Interviewer: The target is a thioredoxin domain-containing protein from Pseudomonadota: MALTMMTRLPVQAAEVGHPAPRFELPGRAGAISLDAYKGKVVYLDFWASWCGPCKQSFPWMNTMQERYRDQGLRVVAINVDQKSDDASSFLKDNPASFDIAFDPAGKTPLVYDNKGMPGSVLIGPDGKVLMVHSGFKQQERAELERRIQLALAAAGNAR

The starting minibinder is: PKKLIKEIIELLEELKKKNPNAFQILYERFEHLMEKFKKSGSEDTIEELKKDREILKEVIEMFDEQQ

Folding the sequences together gives this model.
Amino acid sequence: MALTMMTRLPVQAAEVGHPAPRFELPGRAGAISLDAYKGKVVYLDFWASWCGPCKQSFPWMNTMQERYRDQGLRVVAINVDQKSDDASSFLKDNPASFDIAFDPAGKTPLVYDNKGMPGSVLIGPDGKVLMVHSGFKQQERAELERRIQLALAAAGNAR
Amino acid sequence: PKKLIKEIIELLEELKKKNPNAFQILYERFEHLMEKFKKSGSEDTIEELKKDREILKEVIEMFDEQQ
Repeated sequence: MALTMMTRLPVQAAEVGHPAPRFELPGRAGAISLDAYKGKVVYLDFWASWCGPCKQSFPWMNTMQERYRDQGLRVVAINVDQKSDDASSFLKDNPASFDIAFDPAGKTPLVYDNKGMPGSVLIGPDGKVLMVHSGFKQQERAELERRIQLALAAAGNAR
Repeated sequence: PKKLIKEIIELLEELKKKNPNAFQILYERFEHLMEKFKKSGSEDTIEELKKDREILKEVIEMFDEQQ
């Protein structure tokens, strides 16, 4: 006799080599869904207006988006402020050319098991996690960019 | 507001035991809200704190294991 079990899987974290947790969130110009970026390398960022180092990462992320957009990079930054006014105030001072999504409940970075703000996840064109990174220091920019370049090269070779 | 704040602190301590990474993120948001509350004492900030209390309850349940 076959035993049928209903199991409820726990929340999946972002782990290198495994599918990134999915999300669908409101954005500035409509919904932002991870699935919509299939085929692209995604640099996923978690930020808040109260996050000091996020002020340093935003100009760098603009540069990454501009430099690598045509090679298939998409920068996506998920905000976890409860109030949209706080996020809007930050964006006024720290403009973003990349996609912004809003998660006022603040649950998405928890699902990803990020260790704090900012948190970053590099996701390949197949939706698998390539890198997880916490914080942002200016001296890390070259290595982070190198990881993006490697992901884009790997994606281009697989075509 | 004293009762609400105490309740949130207790939930944060419980979350810390279950998932320290989630604790760090929600604790930083709580600290931000407390700074706003000390500065203005607005009912808007009290409503944000009430929402955080409910979110903390949901997050703790999300990480609870069913034996």

How does it sit?

Designer: The structures and binding outcomes here all come from computation, not measurement. I'll mark the target's residues as such; the rest are the binder's.

Helices 2 and 3 form the interface. Ala22, Ile25, Leu26 and Val59 surround target Leu110, while Glu28 and His32 rest against target Trp50. Arg29 hydrogen-bonds to the target backbone at Val80, Pro104 and Ala105, and Asn21 bonds to target Asp113. Lys36, Asp44 and Glu58 form salt bridges with target Asp86, Lys83 and Lys107, respectively. This is our first baseline, meaning the best design so far.

Interviewer: Is the binder worse than the baseline after Lys36Ala and Val59Ala?

Designer: Yes, it is predicted to bind far worse, with no reliable placement on the target. Alanine cannot keep Lys36's salt bridge to target Asp86, and it offers target Leu110 less surface than valine. Either loss could be responsible.

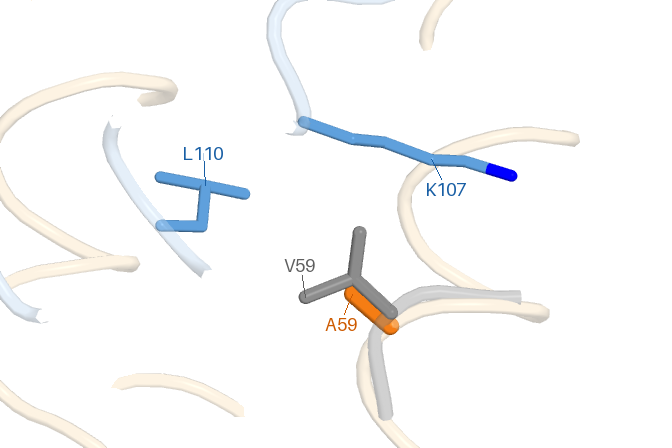
Val59Ala overlaid on the earlier pose near target Lys107 and Leu110, with the old side chain gray, the new one orange and target residues blue. Only one of the repeated predictions is pictured each time, with dashes for its possible hydrogen bonds; only those that persist from model to model count as bonds in the text.

Interviewer: How should the Leu33Pro variant rank against the baseline?

Designer: Far below it in predicted binding, and its pose is uncertain. Leu33 only grazes target Gln82, so the likelier cause is structural: proline lacks a backbone amide hydrogen and may disrupt helix 2.

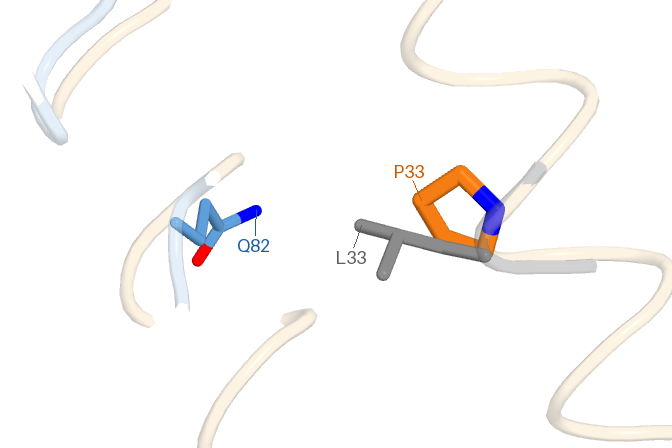
Leu33Pro overlaid on the earlier pose beside target Gln82.

Interviewer: Is a variant with Ala22Tyr, Arg29Gln, Leu33Trp and Lys36Glu better, worse or the same?

Designer: Far worse, by prediction, with no dependable pose. Glutamine lacks Arg29's reach toward the target backbone, glutamate could repel target Asp86, and the new rings may crowd target Leu110 and Gln82. These effects can't be separated.

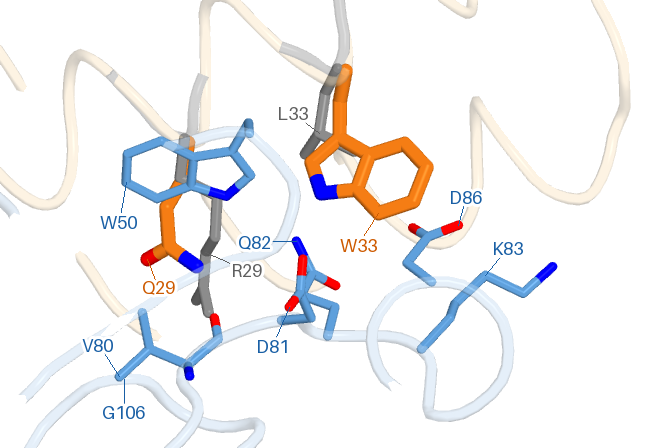
Arg29Gln and Leu33Trp overlaid on the earlier pose near target Trp50, Val80 and Gln82.

Interviewer: Do Glu10Asp, Glu13Lys, Glu28Met and Leu33Ile weaken binding?

Designer: No, they greatly strengthen predicted binding, and all four enter the baseline. Met28 keeps glutamate's contact with target Trp50 and adds target Gly116; its nonpolar chain plausibly suits the indole ring better. Ile33 still only brushes target Gln82, and positions 10 and 13, on helix 1, make no lasting contact. His32 gains a hydrogen bond to target Asp86, while Asp52 loses one to target Gln82. No single swap can take the credit.

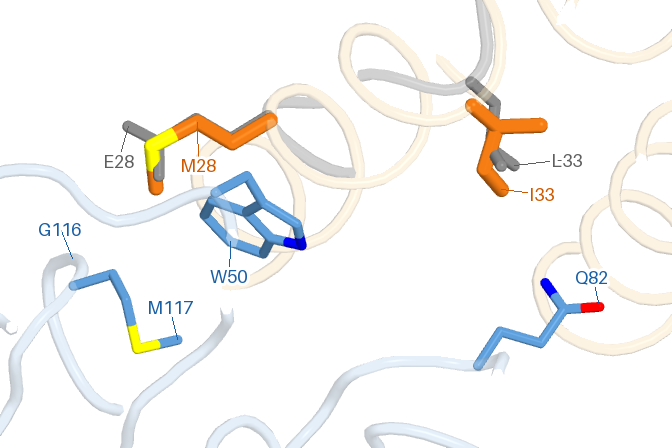
Glu28Met and Leu33Ile with target Trp50, Gln82 and Gly116.

Interviewer: Can Phe63Asn be regarded as beneficial?

Designer: No, it is predicted to be highly detrimental. Phe63, on helix 3, lightly touches target Leu110, whereas asparagine holds no contact, although Asp52 regains its bond to target Gln82. So small a lost contact hardly explains the drop. Perhaps the ring also supports the binder's own packing.

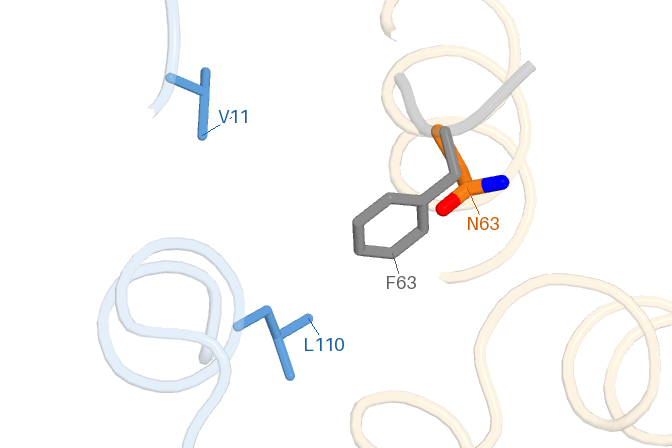
Phe63Asn with target Val11 and Leu110.

Interviewer: Is the binder worse after Val59Ile?

Designer: No, its modelled binding is about the same, and Val59 stays. Both side chains lie against target Lys107 and Leu110, so the extra carbon finds no new partner.

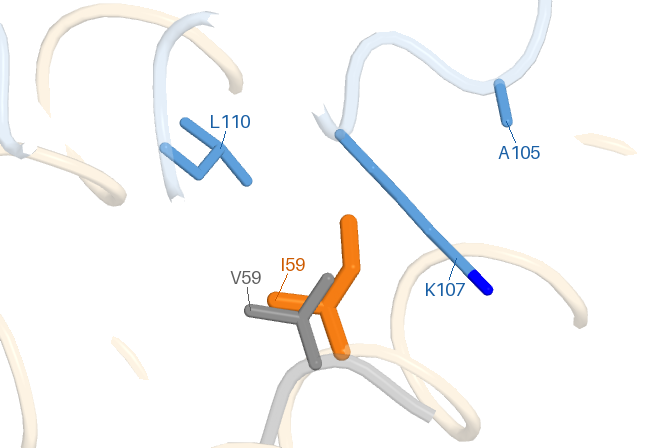
Val59Ile with target Ala105, Lys107 and Leu110.

Interviewer: Where does a variant with Asn21Ile and Asp44Glu rank?

Designer: Far below the baseline in the predictions, without a trustworthy pose. Isoleucine's side chain cannot replace Asn21's hydrogen bond to target Asp113. Glutamate keeps Asp44's charge, but its length may fit target Lys83 less well. Either could matter.

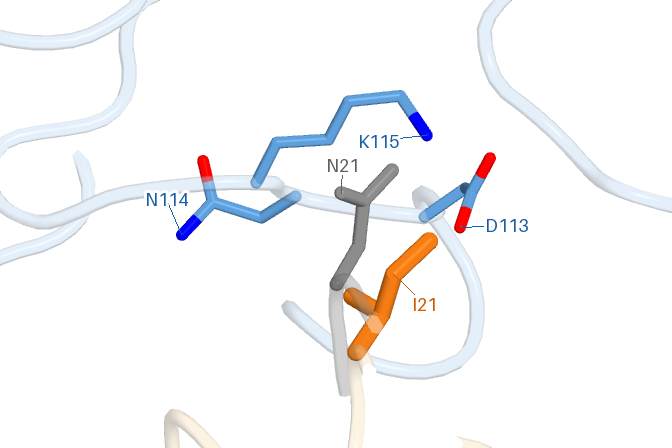
Asn21Ile with target Asp113, Asn114 and Lys115.

Interviewer: Are Gln24Lys, Arg29Met, Lys36Arg and Phe63Ile together better, worse or the same?

Designer: Much worse in computed binding, and no clear pose emerges. Methionine cannot donate Arg29's hydrogen bonds to the target backbone, which makes it a suspect. But the variant also puts a positive charge near target Lys115, reshapes the partner of target Asp86 and removes the ring at 63.

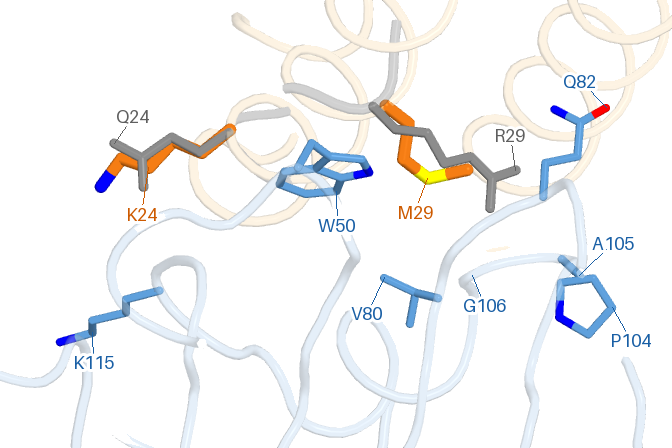
Arg29Met and Gln24Lys overlaid on the earlier pose near target Trp50, Val80, Pro104 and Lys115.

Interviewer: Do Leu26Ala, Arg29Leu, Asp52Glu and Glu61Lys weaken binding?

Designer: Yes, predicted binding falls sharply, leaving the placement in doubt. Alanine offers target Leu110 less to pack against, and leucine cannot reproduce Arg29's hydrogen bonds. Those seem likelier causes than the swaps at 52 and 61, which have little or no target contact in the baseline.

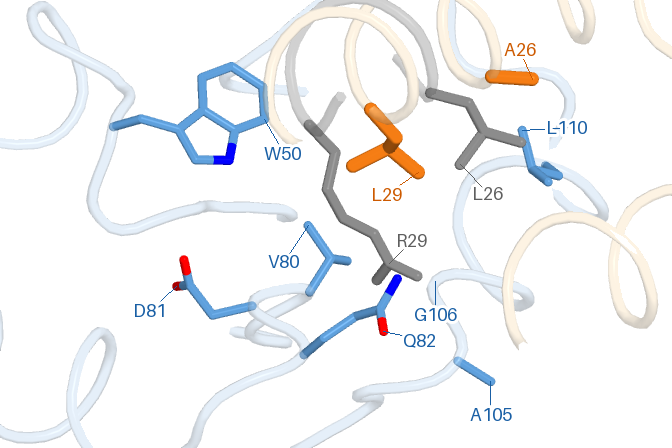
Arg29Leu and Leu26Ala with target Trp50, Val80 and Leu110.

Interviewer: Is Gln24Glu beneficial for engaging the target?

Designer: No, it is predicted to be inconsequential, so Gln24 stays. Glutamine skims target Lys115 and Gly116, and glutamate settles against the latter. Arg29 gains contact with target Gln82 but loses its bond to target Ala105, so the small shifts may cancel.

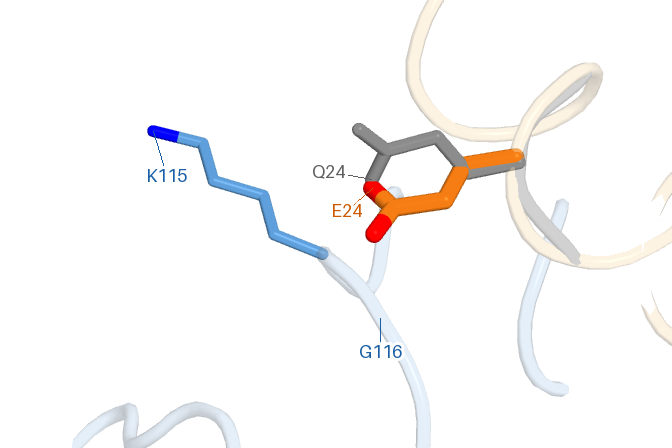
Gln24Glu with target Lys115 and Gly116.

Interviewer: Is the binder worse after Phe63Leu and Gln66Met?

Designer: Yes, it is expected to bind far worse. Position 63 loses its light touch on target Leu110, position 66 leaves target Val11, and Ile25 also comes off target Leu110. Hydrophobicity alone may not suffice at 63, though Gln66Met could share the blame.

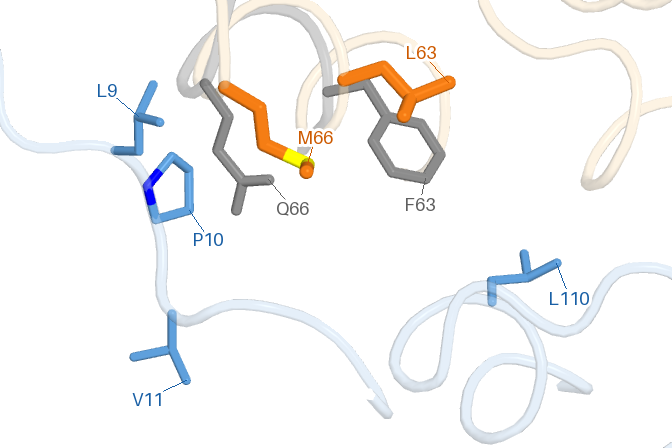
Gln66Met and Phe63Leu with target Val11 and Leu110.

Interviewer: How should His32Arg with Glu48Tyr be ranked?

Designer: Far below the baseline, as computed, with no settled pose. His32 lies against target Trp50 and bonds to target Asp86. Glu48 contacts target Gln82 and Lys83, with a backbone hydrogen bond to the former. Tyrosine removes a like charge near target Asp86, but the two larger side chains may fit this patch poorly.

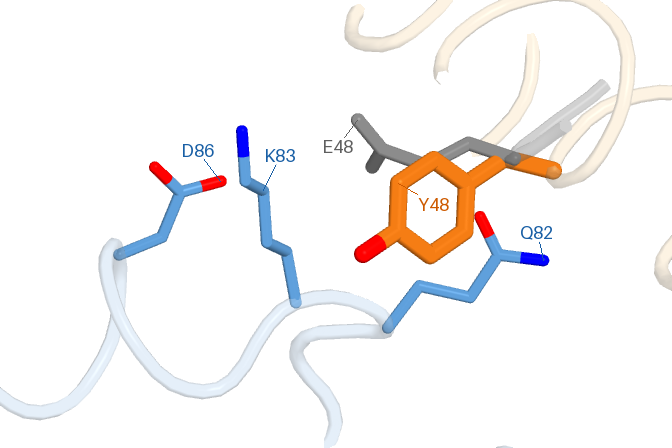
Glu48Tyr with target Gln82, Lys83 and Asp86.

Interviewer: Is a variant with Ala22Gln, His32Tyr, Glu48Gln and Phe63Gln better, worse or the same?

Designer: Far worse in the model, which cannot place it reliably. Positions 22 and 63 turn polar beside the nonpolar target Leu110, and tyrosine may not reproduce His32's fit between target Trp50 and Asp86. Any effect of neutralizing Glu48 is hidden among these.

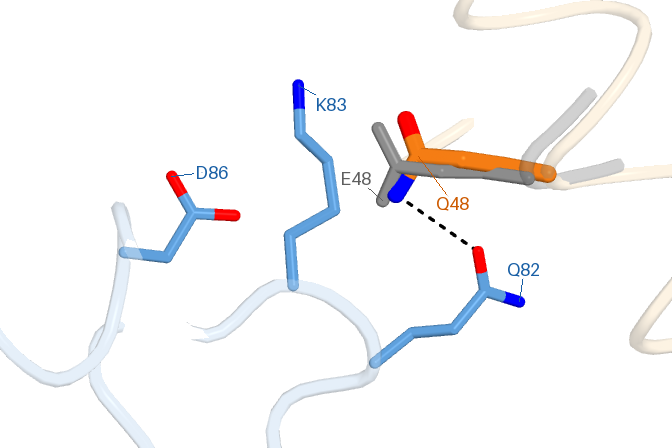
Glu48Gln with target Gln82, Lys83 and Asp86.

Interviewer: Does Glu65Gln weaken binding?

Designer: No, predicted binding looks unaffected, and the baseline keeps Glu65. Near the end of helix 3, a salt bridge with target Arg8 gives way to a backbone hydrogen bond with the same residue. That charge pair appears dispensable.

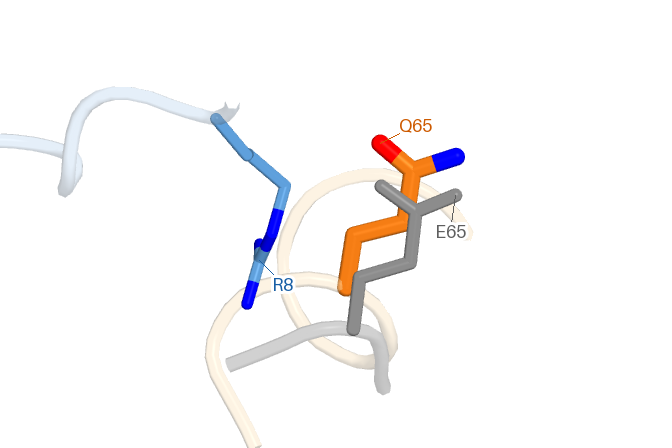
Glu65Gln with target Arg8.

Interviewer: Can Leu26Val, Met28Phe, Lys36His and Glu61Trp be regarded as beneficial?

Designer: No, the set is computed to be very detrimental, and its pose is unresolved. Valine shortens the reach toward target Leu110, rigid phenylalanine may crowd target Trp50, and mostly neutral histidine is a poor salt-bridge partner for target Asp86. Glu61 has no stable contact to lose. None is isolated as the cause.

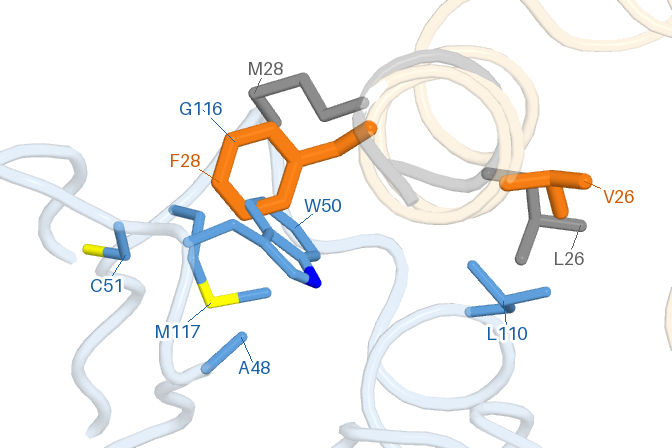
Met28Phe and Leu26Val overlaid on the earlier pose near target Trp50, Leu110 and Gly116.

Interviewer: Is the binder worse after Leu26Met and Phe63Tyr?

Designer: No, it is predicted to bind better, and both swaps join the baseline. Met26 maintains the packing against target Leu110. Tyr63 retains a ring, and its hydroxyl allows a hydrogen bond to that same leucine's backbone. This may outweigh Arg29 losing its bond to target Ala105, but either swap could supply the gain.

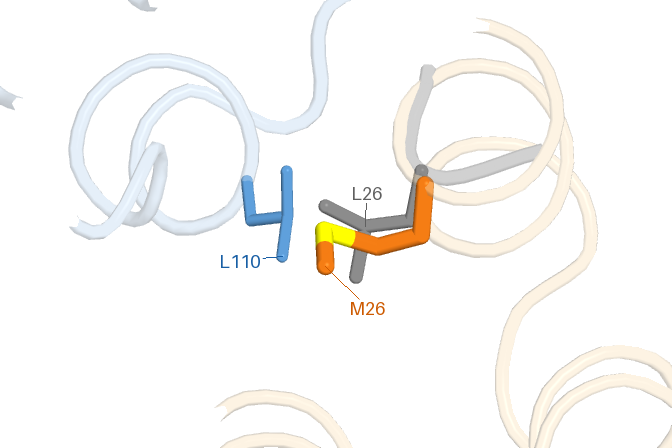
Leu26Met with target Leu110.

Interviewer: Where does a variant with Asn21Ala, Ala22Val, Ile25Val and Asp52Met rank?

Designer: Far below the baseline in predicted binding, with no convincing pose. Alanine gives up Asn21's hydrogen bonding to target Asp113. Val22 adds bulk against target Leu110, while Val25 trims a side chain touching target Pro109, Leu110, Asn114 and Gly116. Asp52 has only a glancing contact with target Gln82 to lose. The individual effects remain unknown.

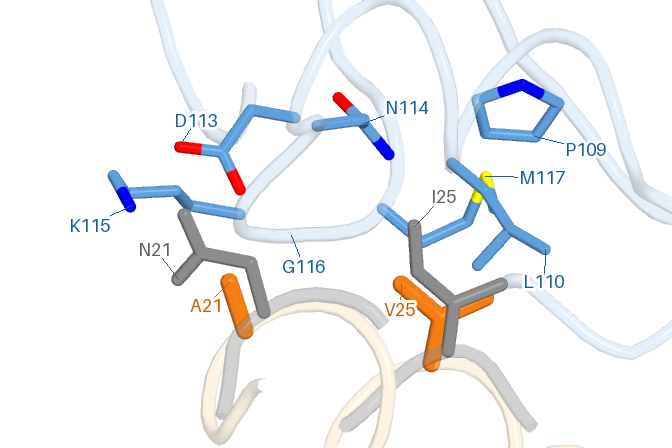
Ile25Val and Asn21Ala with target Pro109, Leu110, Asp113 and Asn114.

Interviewer: Is Arg29Gly with Glu65Gln better, worse or the same?

Designer: Far worse by prediction, and the placement is unreliable. Glycine removes the side chain that lies on target Trp50 and bonds to the backbone of target Val80 and Pro104, and it may loosen the helix. Glu65 now scarcely meets target Arg8, and its swap alone was neutral on the previous baseline, so Arg29Gly is the probable cause.

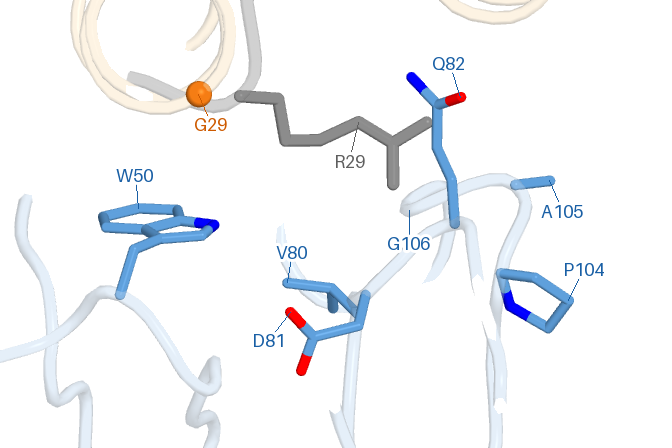
Arg29Gly with target Trp50, Val80 and Pro104.

Interviewer: Does Asp52Met alone weaken binding?

Designer: No, it strengthens predicted binding and is carried forward. Like aspartate, methionine only grazes target Gln82, so the benefit seems indirect. Arg29 gains a hydrogen bond to target Gln82, Ile55 packs against that residue, and Met26 reaches target Gly106. Meanwhile, Ile25 loses its packing with target Pro109, as does Glu48 with target Gln82. Replacing a charge with a helix-friendly nonpolar chain may help the neighbors settle.

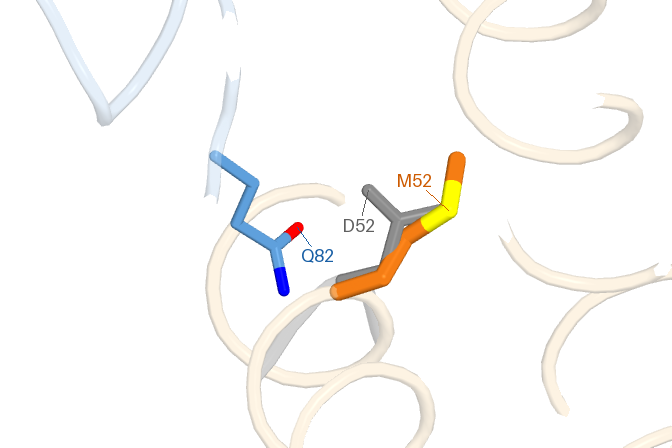
Asp52Met with target Gln82.

Interviewer: Which design is best overall?

Designer: The one carrying Glu10Asp, Glu13Lys, Leu26Met, Glu28Met, Leu33Ile, Asp52Met and Phe63Tyr. It is predicted to bind far better than the start, with a confidently modelled interface.

Its sequence is: PKKLIKEIIDLLKELKKKNPNAFQIMYMRFEHIMEKFKKSGSEDTIEELKKMREILKEVIEMYDEQQ

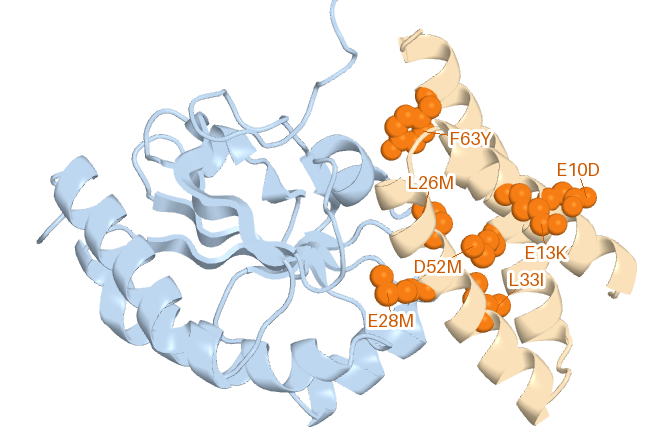
The final complex, with the target pale blue, the binder pale orange and side chains that differ from the start as orange spheres.

Interviewer: What does this target want from a binder?

Designer: The predictions favor nonpolar cover for target Leu110: small Ala22, larger Ile25 and Met26, and valine or isoleucine at 59. Beside these they favor an aromatic ring at 63, where tyrosine can also bond to the target backbone. Target Trp50 is served by flexible Met28 and by His32, and methionine is preferred over aspartate at 52, near target Gln82.

They also favor keeping the polar anchors: Arg29 reaching the backbone of target Val80 and Pro104, Asn21 bonding to target Asp113, and Lys36, Asp44 and Glu58 pairing with target Asp86, Lys83 and Lys107. Every variant that replaces Arg29, Asn21, His32 or Lys36 fares far worse in the predictions, though each carries other swaps too.

They argue against proline within helix 2, losing the ring at 63 and, less certainly, shrinking the side chains around target Leu110. Positions 24 and 65 tolerate either glutamine or glutamate, but a faint contact does not make a position free to change: single swaps at 33, 52 and 63 all shift predicted binding.